Side-chain edits in a nanobody directed at an archaeal HEPN domain protein

The starting design is a nanobody of 116 residues that lies across two helical stretches of its target, a HEPN domain-containing protein from Euryarchaeota. The structures and effects on binding described here come from computational prediction, so they are plausible estimates rather than measurements.

Target sequence: MFADAISEAYYAMFHAAKSLLALKDIYPKTHTGVVVQFGLQFVNEGLIEELYAKSFAKAQTKREIADYDIYYEPSKEEAESIVEDAERFLVRIKKAIDEMPKSRI

Starting nanobody sequence: QVQLVESGGGLVRTGGSLRLSCAASGSTFRVYMVKWYRQAPGLQREWIATILVRGPIYYASSVEGRFTGSRENEETVYLYLNNLEPEDTAVYYCEVVYETDGDPYWGQGTQVTVSS

Backbone model:
């Protein structure tokens, strides 16, 4: 089911973003909090390119639409686009994690 | 204290238009996202639109092409309702998320009534 692929793509992005935020000792309590803080802490600070915040917010919103709107039927192309966005996002976040100073002592 | 006020509802004939507003106050933080919902008596609450203030706007299939979101200023977001039909009759309310921890805030709603 294409909606399941969107959901899985979103959850992969969500957990990667949580890992990155944890390096700054930031632990949002909600899904939306993770998306918001990723943008504030990394994109607005110029550390990660804006397109990744857009991809993340898009994936979250499309996942929510699939839960809310019984008439929403994502196409194969839409699901593949979001999966591809997630794959690029994961690569970018892993690079960002590798580039950050490790824990503070 | 955060306060959310929806307004702009009213009685309108089929084919008419209204502009709803969602005004947020009591926070020093910028608004990140506004969602619109509606609920008619006896029906489940229906998601209508998600407005990312510095991003795209998404609409439910039932209203796409007829409703338009707008981000006019720091504390007020609008939803333009066009080509209204009796089936659009409902209480409309907004949910606001600020650029903080992602906790949502809710209004009490504004009634939209579309007559034949």
């Amino acid at each position: 089911m294409f909606a399941d692929a969107i959901s899985e793509a979103y959850y992969a992005m969500f957990h990667a973003a949580k890992s990155l935020l944890a390096l700054k000792d930031i632990y949002p309590k909600t899904h939306t909090g993770v998306v918001v803080q990723f943008g504030l802490q990394f994109v607005n600070e110029g550390l990660i390119e804006e397109l990744y915040a857009k991809s993340f917010a898009k994936a979250q919103t499309k996942r929510e639409i699939a839960d809310y709107d019984i008439y929403y039927e994502p196409s194969k192309e839409e699901a593949e686009s979001i999966v591809e966005d997630a794959e690029r996002f994961l690569v970018r976040i892993k690079k960002a994690i590798d580039e950050m100073p490790k824990s503070r002592i | 204290q955060v306060q959310l006020v929806e307004s702009g509802g009213g009685l309108v004939r089929t084919g008419g238009s209204l502009r709803l507003s969602c005004a947020a106050s009591g926070s020093t933080f910028r608004v990140y996202m506004v969602k619109w919902y509606r609920q008619a008596p006896g029906l489940q609450r229906e998601w209508i639109a998600t407005i990312l203030v510095r991003g795209p706007i998404y609409y439910a299939s039932s209203v796409e092409g007829r409703f338009t979101g707008s981000r006019e200023n720091e504390e007020t977001v609008y939803l333009y309702l066009n080509n209204l039909e009796p089936e659009d009759t409902a209480v409309y309310y907004c949910e606001v998320v600020y650029e903080t921890d992602g906790d949502p805030y809710w209004g009490q709603g504004t009634q939209v009534t579309v007559s034949s």

Residues are numbered sequentially along each chain, without an antibody numbering scheme. On the helix that runs through target T32, V36, Q37 and L40, the binder rests CDR1 and CDR3. Binder Y32 lies against target T32 and V36, V97 against target T32, and E99 against target L40, while the backbone of binder T100 forms a hydrogen bond with target Q37.

The other helix, which carries target T61 to Y68, meets CDR1, CDR2 and the framework. Binder K35 forms a salt bridge with target E64, and binder Y37 a hydrogen bond with target Y68. Binder W47 covers target I65 and Y68, T50 sits against target T61, and Y58 spans target T61, K62 and I65. Just past the helix, binder S61 makes hydrogen bonds to target D69, one involving the backbone.

Each trial edits the best design so far, called the reference, and is compared with it. The starting design is the first reference.

Trial 1. G55S+Y58K, both in CDR2, is expected to hurt binding severely, and the variant has no reliable pose. Binder G55 has no consistent contact with the target, whereas the ring of Y58 lies across target T61, K62 and I65. Lysine gives up that flat surface and brings a positive charge near target K62. This is a plausible cause, although serine could also disturb the loop at position 55. Neither edit is kept.

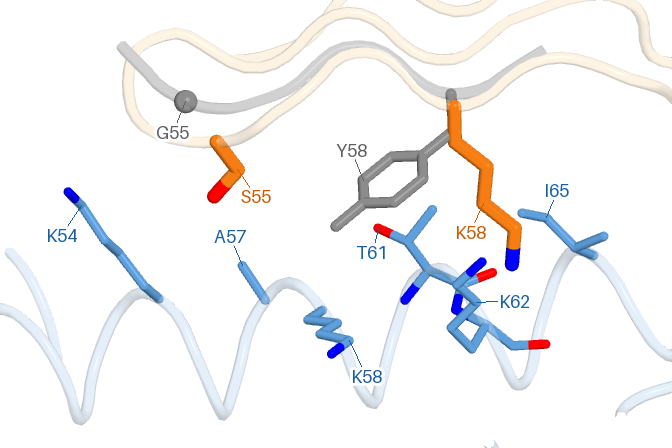
G55S+Y58K laid onto the reference pose near target T61, K62 and I65, with old side chains in gray, new ones in orange and target residues in blue. Here and below, any dashes link polar atoms that lie close in one sampled model; the discussion ignores those that don't recur across predictions.

Trial 2. With E99S in CDR3, predicted affinity falls sharply. Binder E99 rests against target L40, presumably through the nonpolar stem of its side chain, and serine is probably too short to do the same. The variant cannot be placed with confidence, so a lost contact cannot be told apart from a change in loop shape. Glutamate stays.

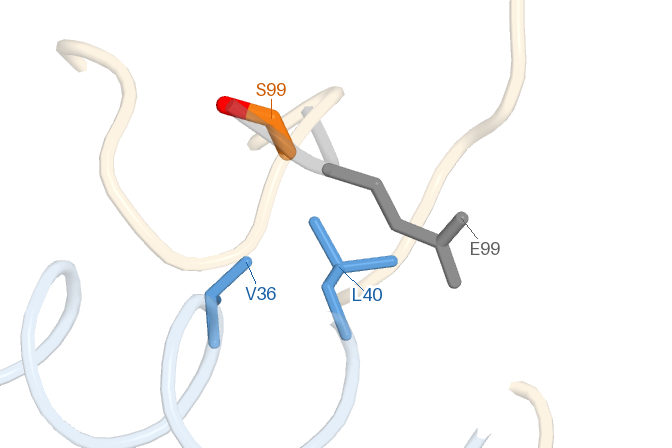
E99S laid onto the reference pose, beside target V36 and L40.

Trial 3. G102V, also in CDR3, is computed to be highly unfavorable. Binder G102 only grazes target T30, T32 and G33, where a loop enters the helix, and with valine no credible pose emerges. Glycine allows a very close approach and backbone angles that other residues adopt poorly. A branched side chain may remove either advantage, and the edit is dropped.

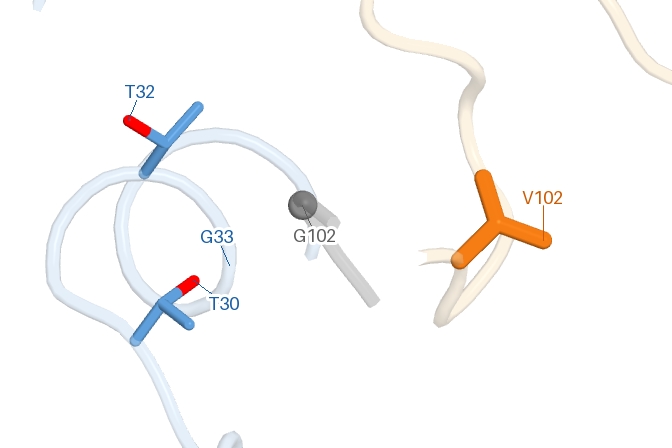
G102V laid onto the reference pose, with target T30, T32 and G33.

Trial 4. Predicted affinity drops steeply with M33I+Y58R. Binder M33, in CDR1, has only a faint contact with target T32, while Y58 has its broad contact with target T61, K62 and I65. The variant yields no dependable pose. This is a second design that puts a cation near target K62, but the accompanying isoleucine prevents assigning the loss to arginine. The reference is unchanged.

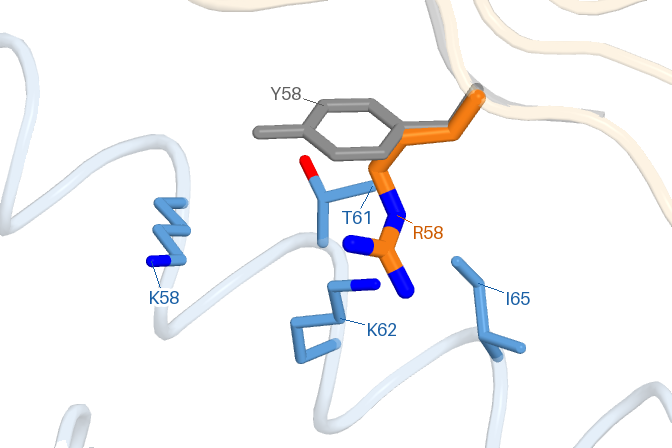
Y58R laid onto the reference pose, with target K58, T61, K62 and I65.

Trial 5. K35N in CDR1 is expected to hurt a great deal. Binder K35 forms the only salt bridge of the starting interface, with target E64. Asparagine is shorter and neutral, and the variant has no well-defined position on the target. The likely reading is that target E64 needs a positive partner long enough to reach it, and lysine is retained.

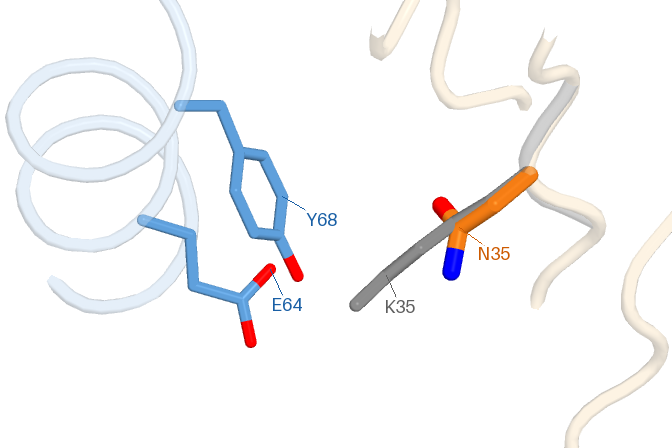
K35N laid onto the reference pose, near target E64 and Y68.

Trial 6. V31I in CDR1 is expected to help. Neither valine nor isoleucine makes a consistent contact with the target, so the contacts do not explain the gain. The extra carbon might alter packing within the binder's own loop, though that is conjecture. The V31I design becomes the reference.

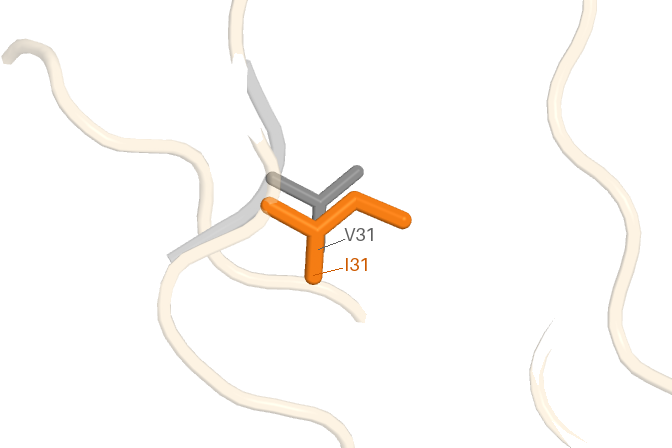
V31I, with no target residue near enough to be drawn.

Trial 7. G102N makes predicted affinity fall a long way. In the reference, binder G102 skims target T30, T32, G33 and V36, and with asparagine the pose becomes uncertain. Asparagine is polar and adopts glycine-like backbone angles more readily than valine does, yet it is also poorly tolerated. This suggests a shortage of room for a side chain. Glycine remains.

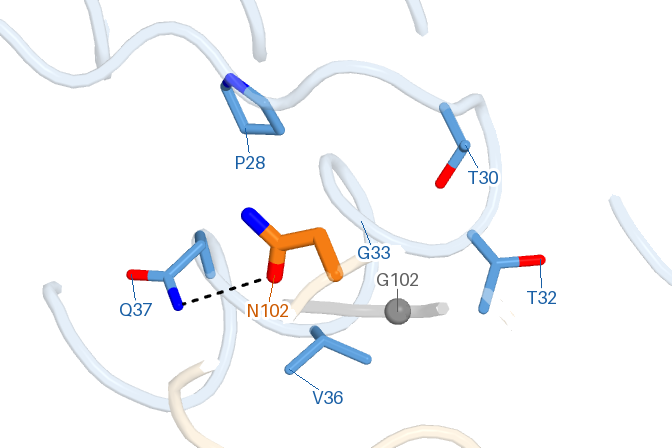
G102N among target T30, T32, G33, V36 and Q37.

Trial 8. Y32S in CDR1 is computed to be strongly unfavorable. The ring of binder Y32 rests on target V36, whereas serine makes only glancing contact with target T32 and V36, and the nanobody adopts a different pose. Serine retains a hydroxyl but offers little surface to cover a valine, so the ring probably helps fix the binder's orientation. The edit is discarded.

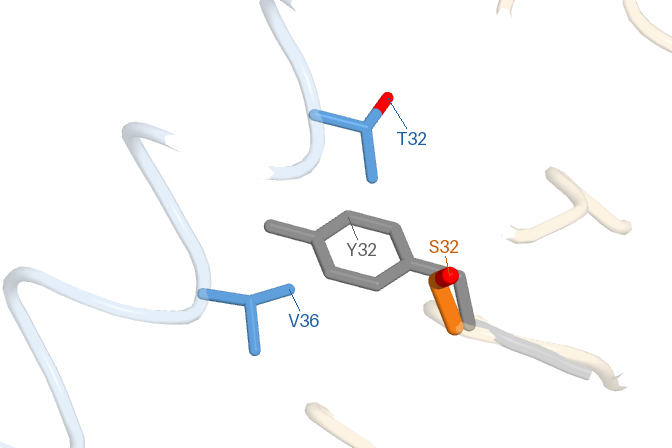
Y32S near target T32 and V36, with the old binder laid onto the new pose.

Trial 9. For Y98G in CDR3, predicted affinity falls heavily. Tyrosine and glycine alike only brush target V36, and the variant even gains a backbone hydrogen bond between binder G102 and target T30. These contacts do not account for the loss. The ring may instead support the shape of CDR3, which glycine would loosen. The reference stands.

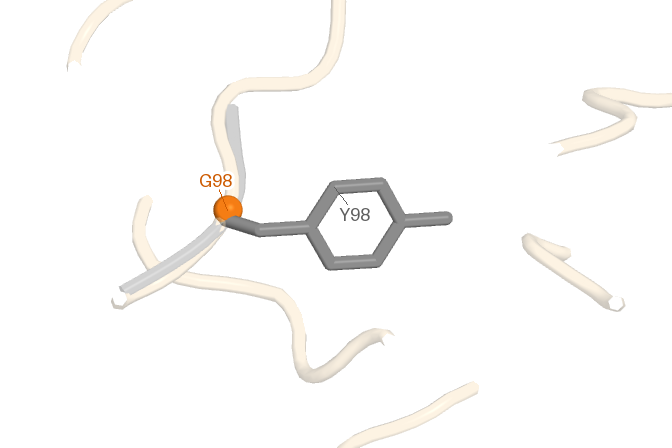
Y98G, with no target residue within drawing range.

Trial 10. Y98N is expected to hurt badly. Binder Y98 has only its marginal contact with target V36, yet the asparagine variant has no trustworthy pose. Asparagine is much less flexible in the backbone than glycine, so flexibility alone is unlikely to explain both results. Their common feature is the loss of a large aromatic side chain. The edit is not kept.

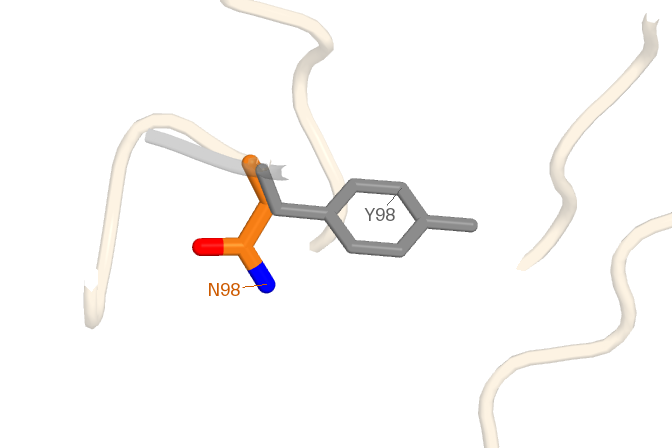
Y98N, shown without target residues because none lies close enough.

Trial 11. G102W is computed to be very unfavorable. The largest side chain replaces a glycine that passes lightly over target T30, T32, G33 and V36, and no reliable pose results. Nonpolar, polar and aromatic replacements have all lowered predicted affinity here, which points to a constraint of space or backbone geometry. The reference keeps G102.

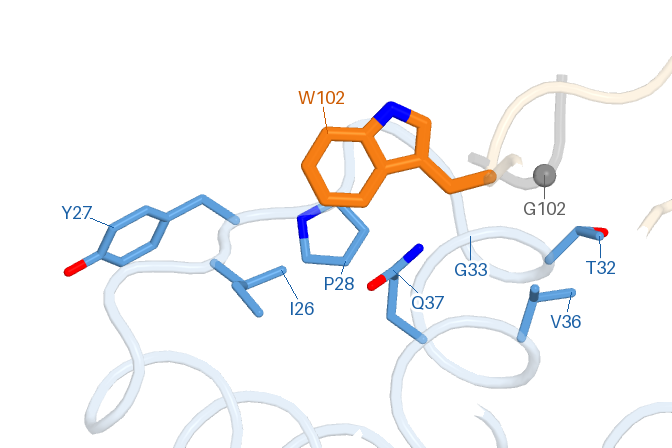
G102W with target I26, Y27, P28, T32, G33, V36 and Q37.

Trial 12. With L52I in CDR2, predicted affinity falls, though less than in the preceding trial. Both isomers make only light contact with target A57 and T61, so the contacts give no clear reason. Isoleucine branches nearer the backbone and may fit the site less comfortably while adding no reach. Leucine is left in place.

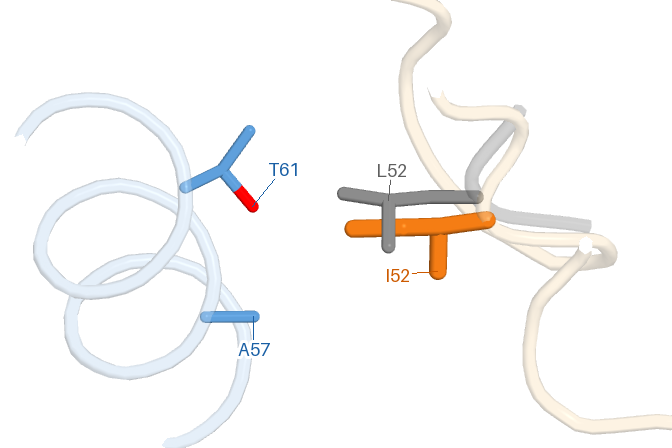
L52I facing target A57 and T61.

Trial 13. M33K+Y98F is computed to be favorable. Binder M33 grazes only target T32, whereas K33 also comes lightly against target Q60 and E64. A positive charge near that glutamate could be useful, although no salt bridge is seen for K33. Binder F98 retains the faint contact with target V36, along with the ring that glycine and asparagine lack. Neither edit is tested alone, so the gain belongs to the pair, and both enter the reference.

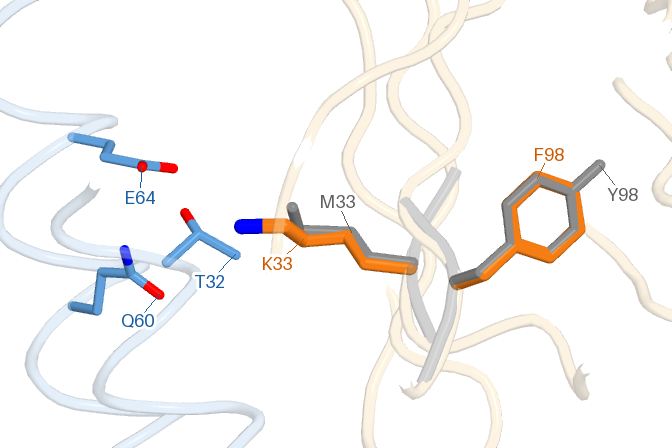
M33K+Y98F with target T32, Q60 and E64.

Trial 14. R54I+Y58S in CDR2 is expected to hurt greatly. Binder R54 just reaches target K54, and I54 instead settles against target A53. Binder W47 gains a contact with target D69, and binder L52 sits more firmly on target A57. However, S58 only skims target T61, K62 and I65, which tyrosine covers. The new contacts probably fail to make up for that ring, although I54 may share responsibility. Both edits are dropped.

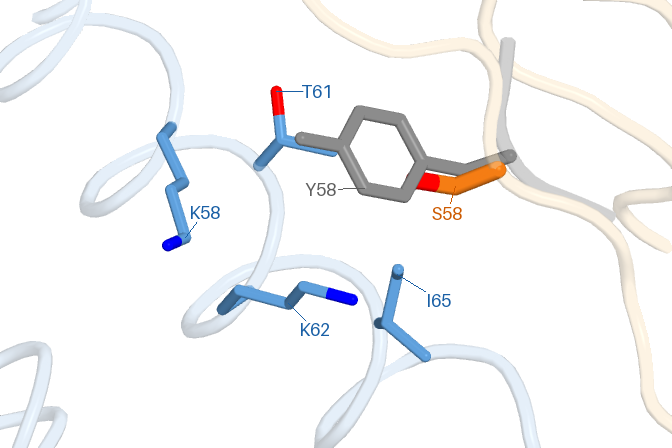
Y58S opposite target K58, T61, K62 and I65.

Trial 15. Predicted affinity rises with L52F. Where binder L52 only brushes target A57 and T61, phenylalanine packs against both. These short side chains leave a shallow surface on the helix, which a flat ring plausibly covers better than leucine or isoleucine. Elsewhere, binder T50 loses its contact with target T61, and binder D103 in CDR3 gains a salt bridge with target K29, which may contribute to the gain. F52 joins the reference.

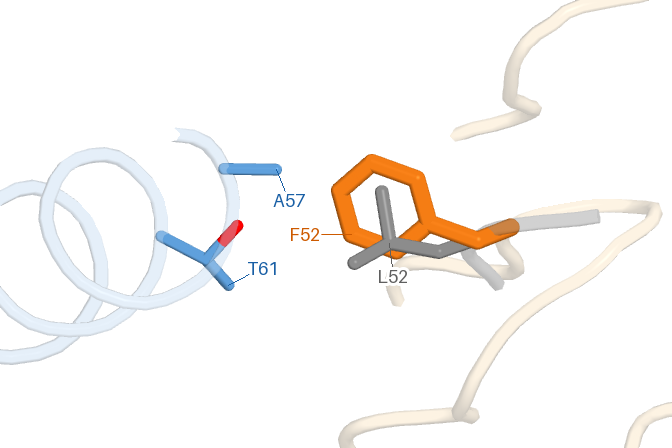
L52F facing target A57 and T61.

Trial 16. Y58R, this time alone, is computed to be deeply unfavorable. The tyrosine contact with target T61, K62 and I65 gives way to a variant with no dependable pose. This isolates position 58 and shows that arginine there is sufficient for a large predicted loss. Repulsion from target K62 may play a part, but the feature shared with the lysine and serine variants is the missing ring. Y58 is retained.

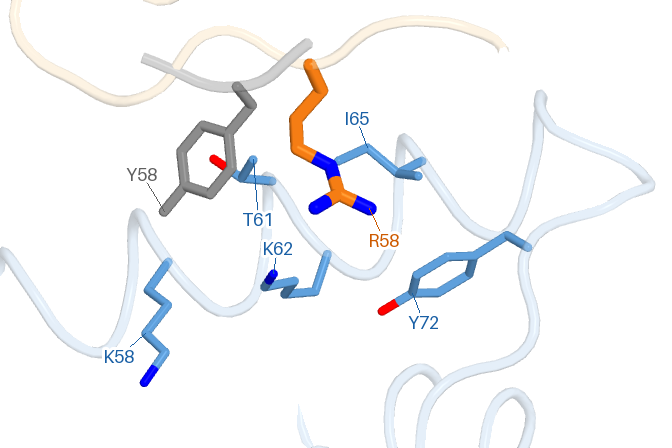
Y58R with target K58, T61, K62, I65 and Y72.

Trial 17. Y32F is expected to hurt, though less than serine at this position. Binder F32 still rests on target V36 and adds a contact with target V35, so the contacts do not explain the decline. The tyrosine hydroxyl may help through solvation or an interaction within the binder. Since neither ring nor hydroxyl alone matches tyrosine, both appear useful, and Y32 stays.

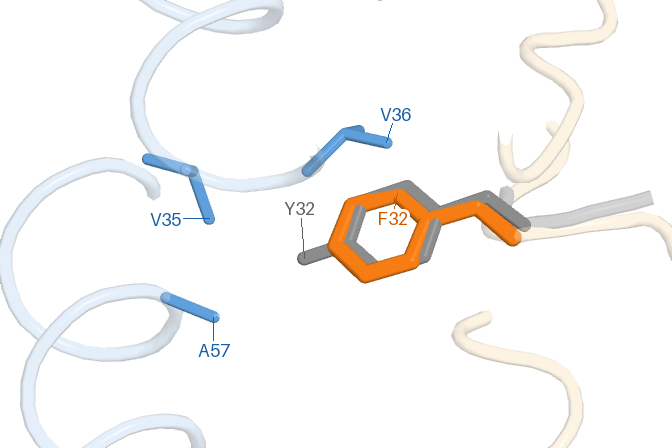
Y32F beside target V35, V36 and A57.

Trial 18. Under K33L+G102P, predicted affinity falls drastically, and the binder cannot be positioned with confidence. Leucine removes the charge that binder K33 holds near target T32, Q60 and E64. Proline constrains the backbone where binder G102 passes over target T30, T32, G33 and V36. The earlier single edits make position 102 the likelier cause, but the two effects are not separated. Neither edit is adopted.

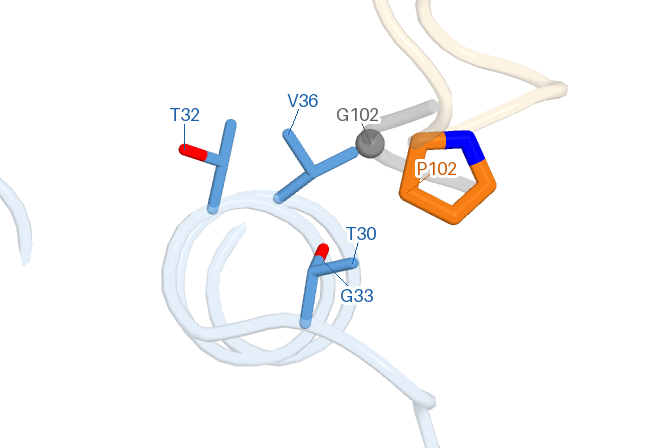
G102P with target T30, T32, G33 and V36.

Trial 19. D101S+G102T in CDR3 is expected to hurt severely. Binder D101 lightly touches target G33 and Q37, next to the close approach made by G102, and the variant has no credible pose. Threonine branches like valine and probably meets the same difficulty, leaving the effect of D101S unknown. The reference is unchanged.

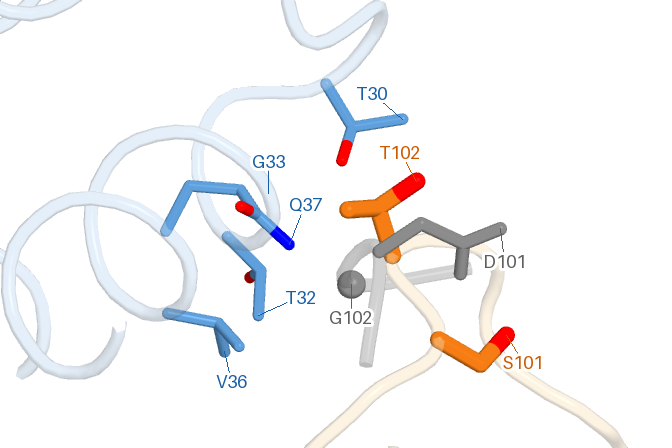
D101S+G102T with target T30, T32, G33, V36 and Q37.

The best design overall is the reference from trial 15, which carries V31I+M33K+L52F+Y98F. Its predicted affinity is far above that of the starting design, and its interface is modelled with confidence.

Final nanobody sequence: QVQLVESGGGLVRTGGSLRLSCAASGSTFRIYKVKWYRQAPGLQREWIATIFVRGPIYYASSVEGRFTGSRENEETVYLYLNNLEPEDTAVYYCEVVFETDGDPYWGQGTQVTVSS

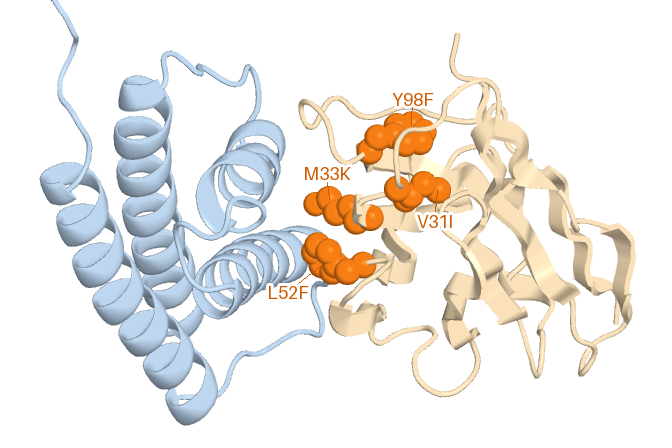
The whole final complex, with the target in pale blue, the binder in pale orange and the side chains that differ from the start as orange spheres.

Against this target, the predictions favor aromatic cover on the exposed helices: binder Y58 over target T61, K62 and I65, binder F52 over target A57 and T61, and binder Y32 over target V36. They also favor a long cation at binder position 35, where lysine pairs with target E64 and, in the final design, forms a hydrogen bond with target Y68. The other main contacts come from binder positions that are never edited: Y37 and W47 around target I65 and Y68, S61 at target D69, V97 at target T32, T100 at target Q37, and D103 at target K29.

Positions with little direct contact matter as well. The predictions favor glycine at binder position 102, a ring at 98, and isoleucine over valine at 31. Glutamate is preferred to serine at 99, although its contact with target L40 is not among the main ones of the final interface, and K33 is supported only together with F98. The changes to avoid are any side chain at 102, a small residue at 32 or 98, a short neutral one at 35, and loss of the ring at 58, particularly to a cation. Even the close substitutions Y32F and L52I are computed to be unfavorable.